Interviewer: The target is a WGR domain-containing protein from Oxalobacteraceae.

Target sequence: MIDPTDSVTRFIPHPVRLDFVSATRTYSIALDRDLFDQWTVTRSWARKENNLRGKRITHVDSFEAGMAMVQAIARVREKRGYQPA

Starting nanobody, numbered sequentially like the target: EVQLVESGGGVVQPGRSLRLSCAASGFSLFFDFNHWVRQAPGKGLEWIGNIFSKSYINYNPSLKSLVTISRDDSTNTLYLQMNSLRAEDTAIYYCAKADKFPGLQISVDGLDYWGKGTLVTVSS

Predicted complex (target, then binder):
């Protein structure tokens, strides 16, 4: 139990992954540490029919900044008709 | 309009298991942080845990062995599985959400929307 009169619980950041699908494409967003122990947001997509793919890697200054970016990207995917996979 | 409706509460014998549901409408659970909170009679609010994705679930350390949070994105429903229930688990159970990442320090004060709650009574 988190007791509001004593203290709050602080959690250690851990990786996040969201997977999406549309009629023609797959898409994923991951927030994880890279090989140099830096937080990065990786966006990956692939076309289902011919497996043409792309990837975009963005370094972020903190886990919190990474989570904000993940949420923003996910909302854009929603507007484009992607569904959770 | 945003709505959260808990169900699955009732009277249950000690030692039994119970799964609570939270049906969400007016928004998608997939894009928000979703939480379970409870309040025992005469006590303050106790945060149980939250979920953002299948890979990002956090629990109150004192309850981690007793509960499991899951989510069905296709039915927009949040679940709380509780095992080996005891009398001290008698409480009103709420689901709640926040639109933004609440940070690494969890407090119930940051939860923007709440359901009406569902009562669980653990009694012989």
């Amino acid at each position: 139990m988190i007791d509001p009169t004593d203290s709050v619980t602080r959690f250690i950041p851990h990786p996040v992954r969201l997977d999406f699908v549309s009629a023609t494409r797959t898409y994923s967003i991951a927030l994880d540490r890279d090989l140099f122990d830096q937080w990065t947001v990786t966006r990956s997509w692939a076309r289902k029919e011919n497996n043409l793919r792309g990837k975009r890697i963005t370094h972020v200054d903190s886990f919190e900044a990474g989570m904000a970016m993940v949420q923003a990207i996910a909302r854009v995917r929603e507007k484009r008709g992607y569904q959770p996979a | 309009e945003v709505q959260l409706v808990e169900s699955g509460g009732g009277v249950v014998q000690p030692g039994r298991s119970l799964r609570l549901s939270c049906a969400a409408s007016g928004f998608s659970l997939f894009f928000d942080f979703n939480h379970w909170v409870r309040q025992a009679p005469g006590k303050g609010l106790e945060w149980i845990g939250n979920i953002f994705s299948k890979s990002y679930i956090n629990y109150n350390p004192s309850l981690k062995s007793l509960v499991t949070i899951s989510r069905d994105d296709s039915t927009n429903t949040l679940y709380l599985q509780m095992n080996s229930l005891r009398a001290e688990d008698t409480a009103i159970y709420y689901c709640a959400k926040a639109d933004k990442f609440p940070g690494l320090q969890i407090s119930v004060d940051g939860l923007d929307y709440w359901g009406k709650g569902t009562l669980v009574t653990v009694s012989s």

Designer: All structures and binding effects here are computed, not measured.

Interviewer: The first step changes binder Ser53 to Gly and Gln105 to Glu. Ser53, in CDR2, hydrogen-bonds to the backbone of target Arg17, while Gln105, in CDR3, lies against target Val8 and Arg10. What happens?

Designer: The pair ranks higher and becomes the reference. Glu105 forms a salt bridge with target Arg10, and Gly53 just grazes target Leu18. Either the charge or the reduced bulk could help.

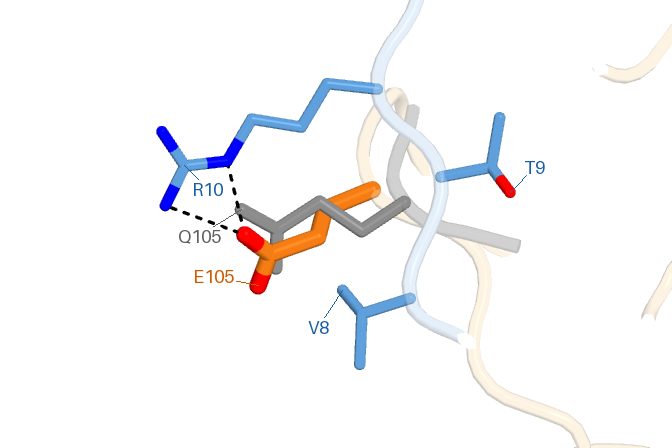
Binder Gln105 to Glu beside target Val8, Thr9 and Arg10, with the old side chain gray, the new orange and target residues blue. The close-ups each come from a single predicted structure, whose polar contacts are dashed; some don't hold up in repeat predictions, and the text doesn't count them.

Interviewer: What about Ile57 to Trp in CDR2? The isoleucine only brushes target His14.

Designer: It ranks far lower, so Ile57 stays. The tryptophan's backbone hydrogen-bonds to target His14, while binder Trp47 loses a backbone bond to target Ser7. These contacts don't explain so large a drop.

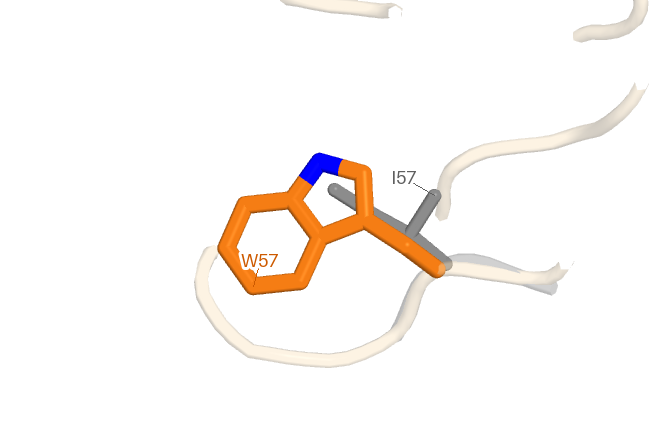
Binder Ile57 to Trp, with no target residue near enough to draw.

Interviewer: In CDR1, Asp32 makes a salt bridge with target Arg75. How does Asp32 to Glu fare?

Designer: Predicted binding is about the same, and the reference stands. Glutamate keeps the bridge, so the extra length seems tolerated.

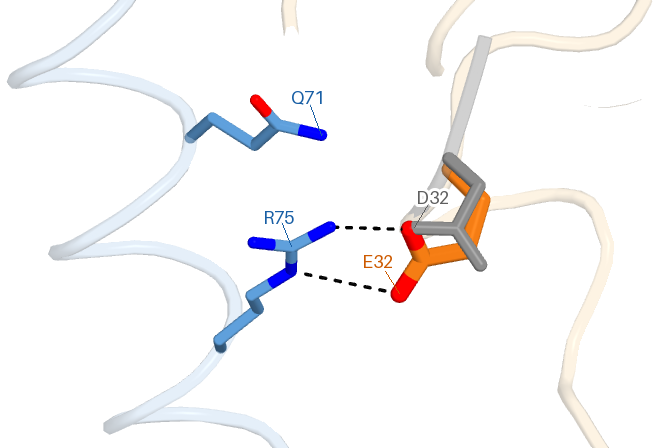
Binder Asp32 to Glu, with target Gln71 and Arg75.

Interviewer: And Phe101 to Arg? That CDR3 ring rests on Phe63, Glu64 and Met67 of the target helix.

Designer: The variant is predicted to bind more weakly and is dropped. Arginine only skims target Gln71 and Arg75, and binder Asp99 loses its backbone bonds to them. This largely nonpolar patch probably suits a ring better than a charge.

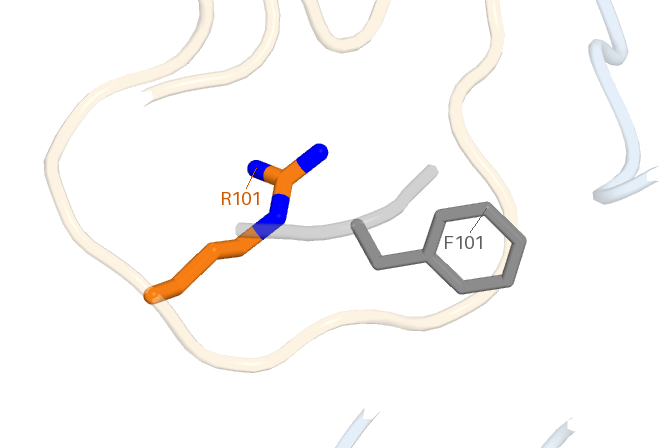
Binder Phe101 to Arg, with the old binder overlaid on the new pose and no target residue near enough to draw.

Interviewer: Phe52 in CDR2 nestles among target Val16, Leu18, Met67, Val70 and Gln71. What does Phe52 to Ile do?

Designer: That ranks far lower, and Phe52 is kept. Isoleucine scarcely reaches target Leu18 and Gln71. Though hydrophobic, it appears too short to fill the space between strand and helix.

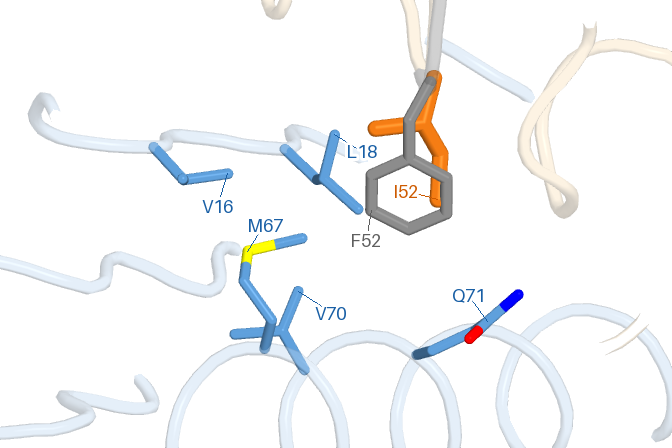
Binder Phe52 to Ile, with target Val16, Leu18, Met67, Val70 and Gln71.

Interviewer: Nearby, binder Lys54 has only glancing contact with target Leu18 and Ala85. What comes of Lys54 to Ser?

Designer: It is predicted to bind more tightly, giving a new reference. Ser54 pairs backbone to backbone with target Arg17, touches Leu18 and hydrogen-bonds to the backbone of Asp19. A small polar residue likely lets the loop settle against the target strand.

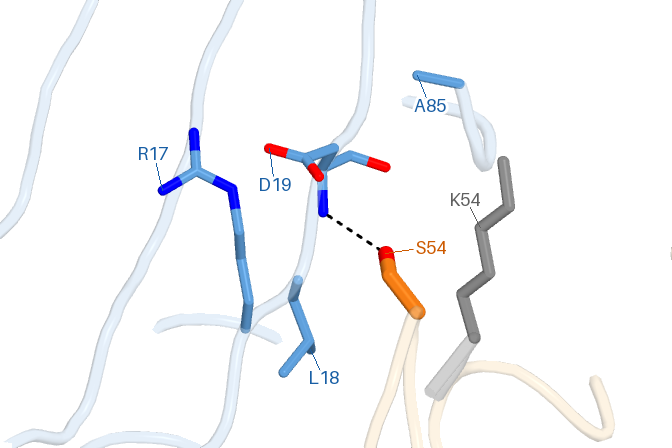
Binder Lys54 to Ser, with target Arg17, Leu18, Asp19 and Ala85.

Interviewer: The next step combines Ser54 to Val, at that same strand, with Phe31 to Met in CDR1. The ring contacts target Phe20, Ala74 and Glu78.

Designer: Together they rank lower, and neither is kept. Met31 retains those neighbours but loses a backbone bond to target Arg75. Val54 still pairs with target Arg17 but has no hydroxyl to offer Asp19. Either loss could matter.

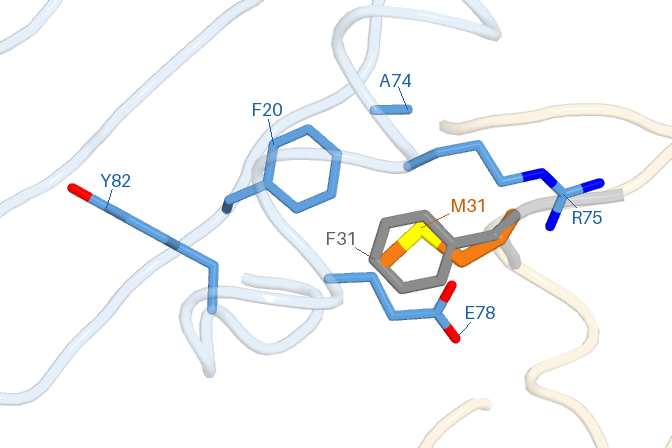
Binder Phe31 to Met, with target Phe20, Ala74, Arg75, Glu78 and Tyr82.

Interviewer: How about binder Tyr56 to Asp with Asp99 to Tyr? Tyr56 covers target His14, Val16, Phe63 and Met67, and the Asp99 backbone bonds to target Gln71.

Designer: This design is predicted to bind far more weakly, so the reference holds. Asp56 keeps only target His14, and the backbone bond from Tyr99 goes to target Arg75 instead. Replacing a ring with a charge on a hydrophobic surface is a plausible cause, though the substitutions aren't separated.

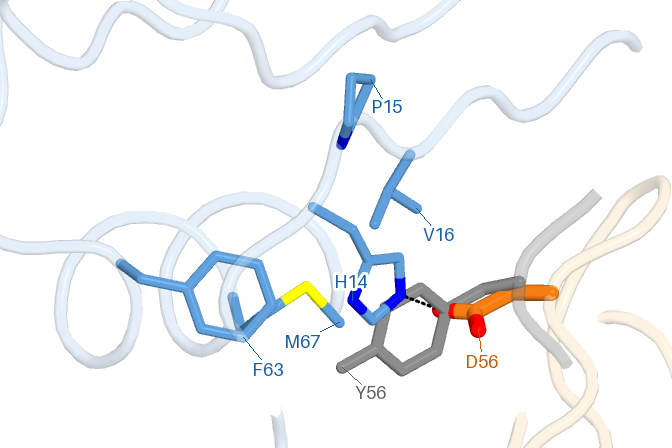
Binder Tyr56 to Asp, with target His14, Pro15, Val16, Phe63 and Met67.

Interviewer: Binder Glu105 now leans on target Val8. What about Glu105 to Ile?

Designer: The ranking is about level, and Glu105 remains. Isoleucine lies against target Arg10 instead, suggesting that a negative charge isn't essential here.

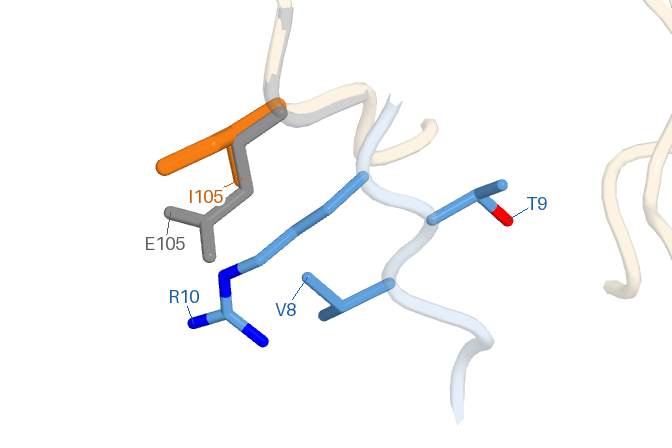
Binder Glu105 to Ile, with target Val8, Thr9 and Arg10.

Interviewer: Back in CDR1, Phe30 touches target Leu18, Phe20 and Pro84. How does Phe30 to Leu compare?

Designer: It ranks far below the reference and is set aside. Leucine still meets target Phe20 and Pro84 but loses Leu18. The ring's reach and flat face probably matter for spanning this patch.

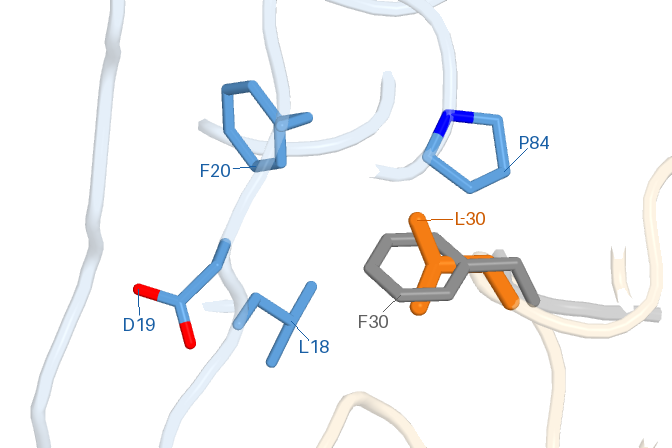
Binder Phe30 to Leu, with target Leu18, Asp19, Phe20 and Pro84.

Interviewer: In CDR3, take Leu104 to Asn with Ile106 to Thr. The leucine contacts target Pro13, Phe63 and Glu64, and the isoleucine target Phe11. Their backbones pair with target Phe11 and Thr9, respectively.

Designer: Predicted binding hardly changes, and the reference stays. The backbone pairing survives, Asn104 touches target Phe11, Pro13 and Phe63, and Thr106 adds a hydrogen bond to target Thr9. This stretch may rely more on its backbone than on hydrophobic side chains.

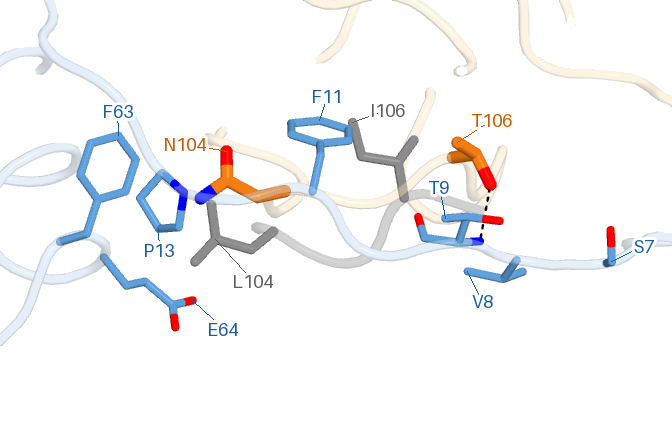
Binder Leu104 to Asn and Ile106 to Thr, with target residues including Thr9, Phe11, Pro13 and Phe63.

Interviewer: Binder Gly53 makes only faint contact with target Arg17 and Leu18. What follows from Gly53 to Glu?

Designer: It ranks far lower, so glycine stays. The binder can't be placed reliably, which leaves no contacts to interpret. There may be no room for a large charged side chain so near the strand.

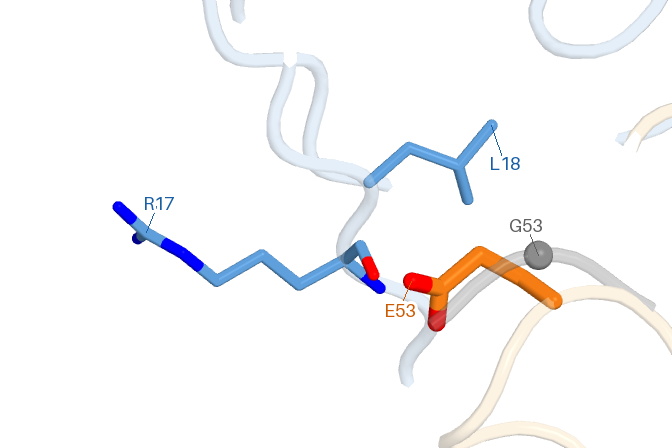
Binder Gly53 to Glu, with target Arg17 and Leu18.

Interviewer: Now come binder Asp32 to Ser, Tyr56 to Phe and Ser107 to Lys. Asp32 bridges to target Arg75, Tyr56 covers target His14, Val16, Phe63 and Met67, and Ser107 in CDR3 grazes target Ile2, Ser7 and Val8.

Designer: The combination is predicted to bind more tightly and becomes the reference. Phe56 keeps the tyrosine's partners and adds target Phe11, Lys107 rests on target Val8, and Ser32 has no stable contact. The salt bridge looks dispensable, and a less polar ring may suit the patch, but no single substitution can take the credit.

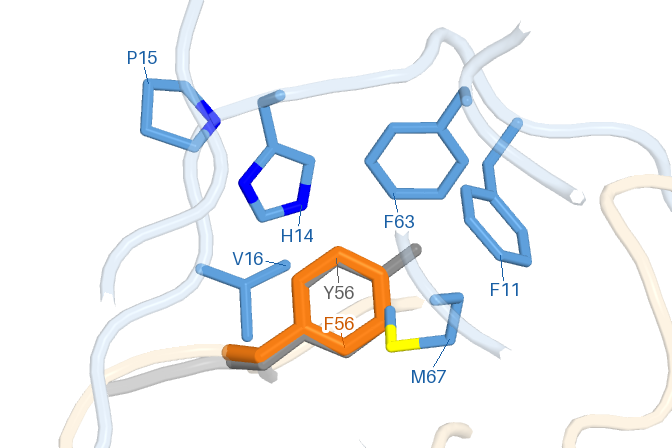
Binder Tyr56 to Phe, with target Phe11, His14, Pro15, Val16, Phe63 and Met67.

Interviewer: What about binder Ser54 to Arg? The serine bonds to the target backbone at Arg17 and Asp19.

Designer: Arginine ranks lower and isn't adopted. It trades those bonds for one to the backbone of target Ala85, and binder Ser55 lets go of target Arg17. As with lysine, a long, positive side chain seems to keep the loop off the strand.

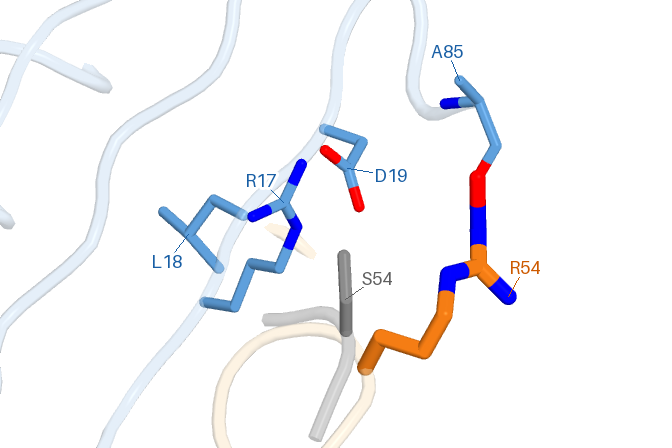
Binder Ser54 to Arg, with target Arg17, Leu18, Asp19 and Ala85.

Interviewer: Consider binder Phe33 to Trp, Gly53 to Arg and Ser55 to Gly together. Phe33 in CDR1 sits on target Met67 and Gln71, Gly53 skims target Arg17 and Leu18, and Ser55 bonds to that arginine's backbone.

Designer: The design ranks far lower, and none is carried forward. No dependable binding arrangement emerges. Crowding at binder position 53 would fit the glutamate result, but the other substitutions could contribute too.

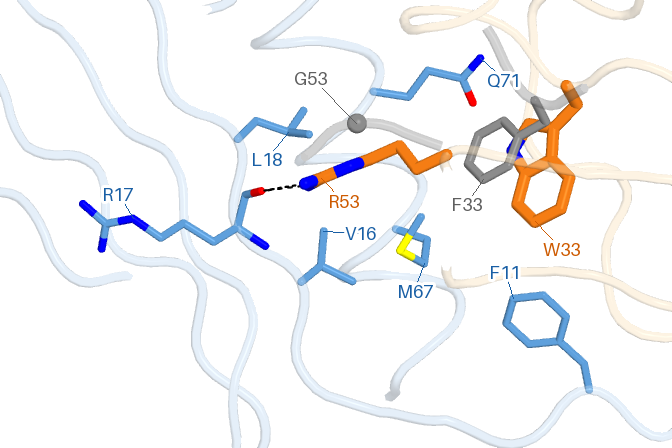
Binder Phe33 to Trp and Gly53 to Arg, with target Phe11, Val16, Arg17, Leu18, Met67 and Gln71.

Interviewer: And binder Phe56 to Leu, where the ring spans target Phe11, His14, Val16, Phe63 and Met67?

Designer: It is predicted to bind far more weakly, so Phe56 stays. Leucine holds only target His14 and Val16. Tyrosine and phenylalanine reach the helix while leucine and aspartate don't, which suggests a need for an aromatic ring.

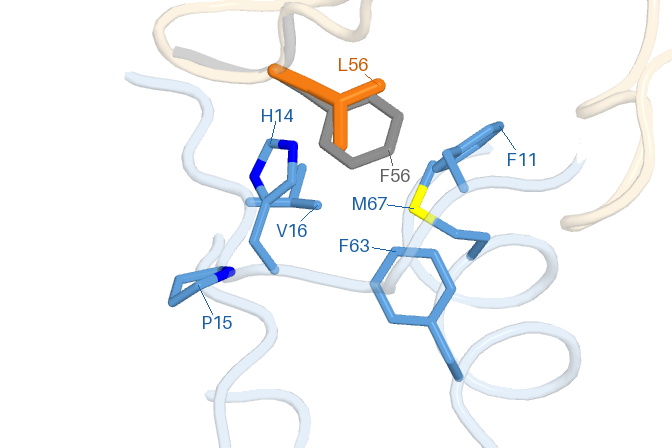
Binder Phe56 to Leu, with target Phe11, His14, Pro15, Val16, Phe63 and Met67.

Interviewer: Which design is best overall?

Designer: The one carrying Asp32 to Ser, Ser53 to Gly, Lys54 to Ser, Tyr56 to Phe, Gln105 to Glu and Ser107 to Lys. It ranks far higher than the start, and its interface is predicted with confidence.

Final sequence: EVQLVESGGGVVQPGRSLRLSCAASGFSLFFSFNHWVRQAPGKGLEWIGNIFGSSFINYNPSLKSLVTISRDDSTNTLYLQMNSLRAEDTAIYYCAKADKFPGLEIKVDGLDYWGKGTLVTVSS

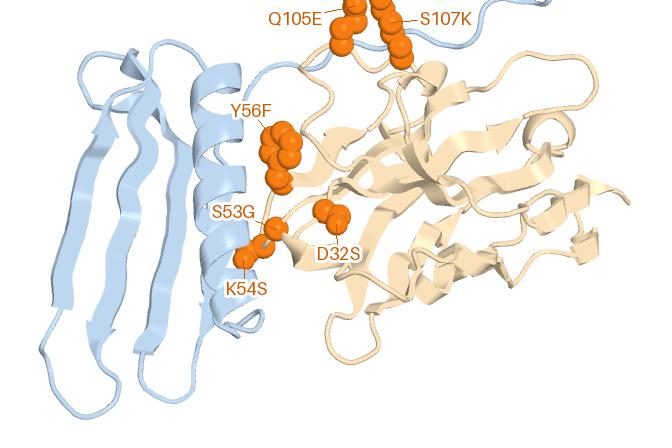
The whole final complex, with the target pale blue, the binder pale orange and side chains that differ from the start as orange spheres.

Interviewer: So what does this target want from a binder?

Designer: The predictions favor aromatic rings at binder positions 30, 52, 56 and 101, covering the hydrophobic surface formed by target Phe11, Val16, Leu18, Phe20, Phe63 and Met67. They also favor a compact CDR2 turn, with glycine at 53 and serine at 54, lying against the target backbone from Arg17 to Asp19. Binder positions 32 and 105 are more forgiving, and 104 and 106 accept polar replacements that preserve their backbone pairing with target Phe11 and Thr9. The predictions argue against trading the key rings for smaller aliphatic or charged side chains, placing long charged residues at binder 53 or 54, and putting tryptophan at 57.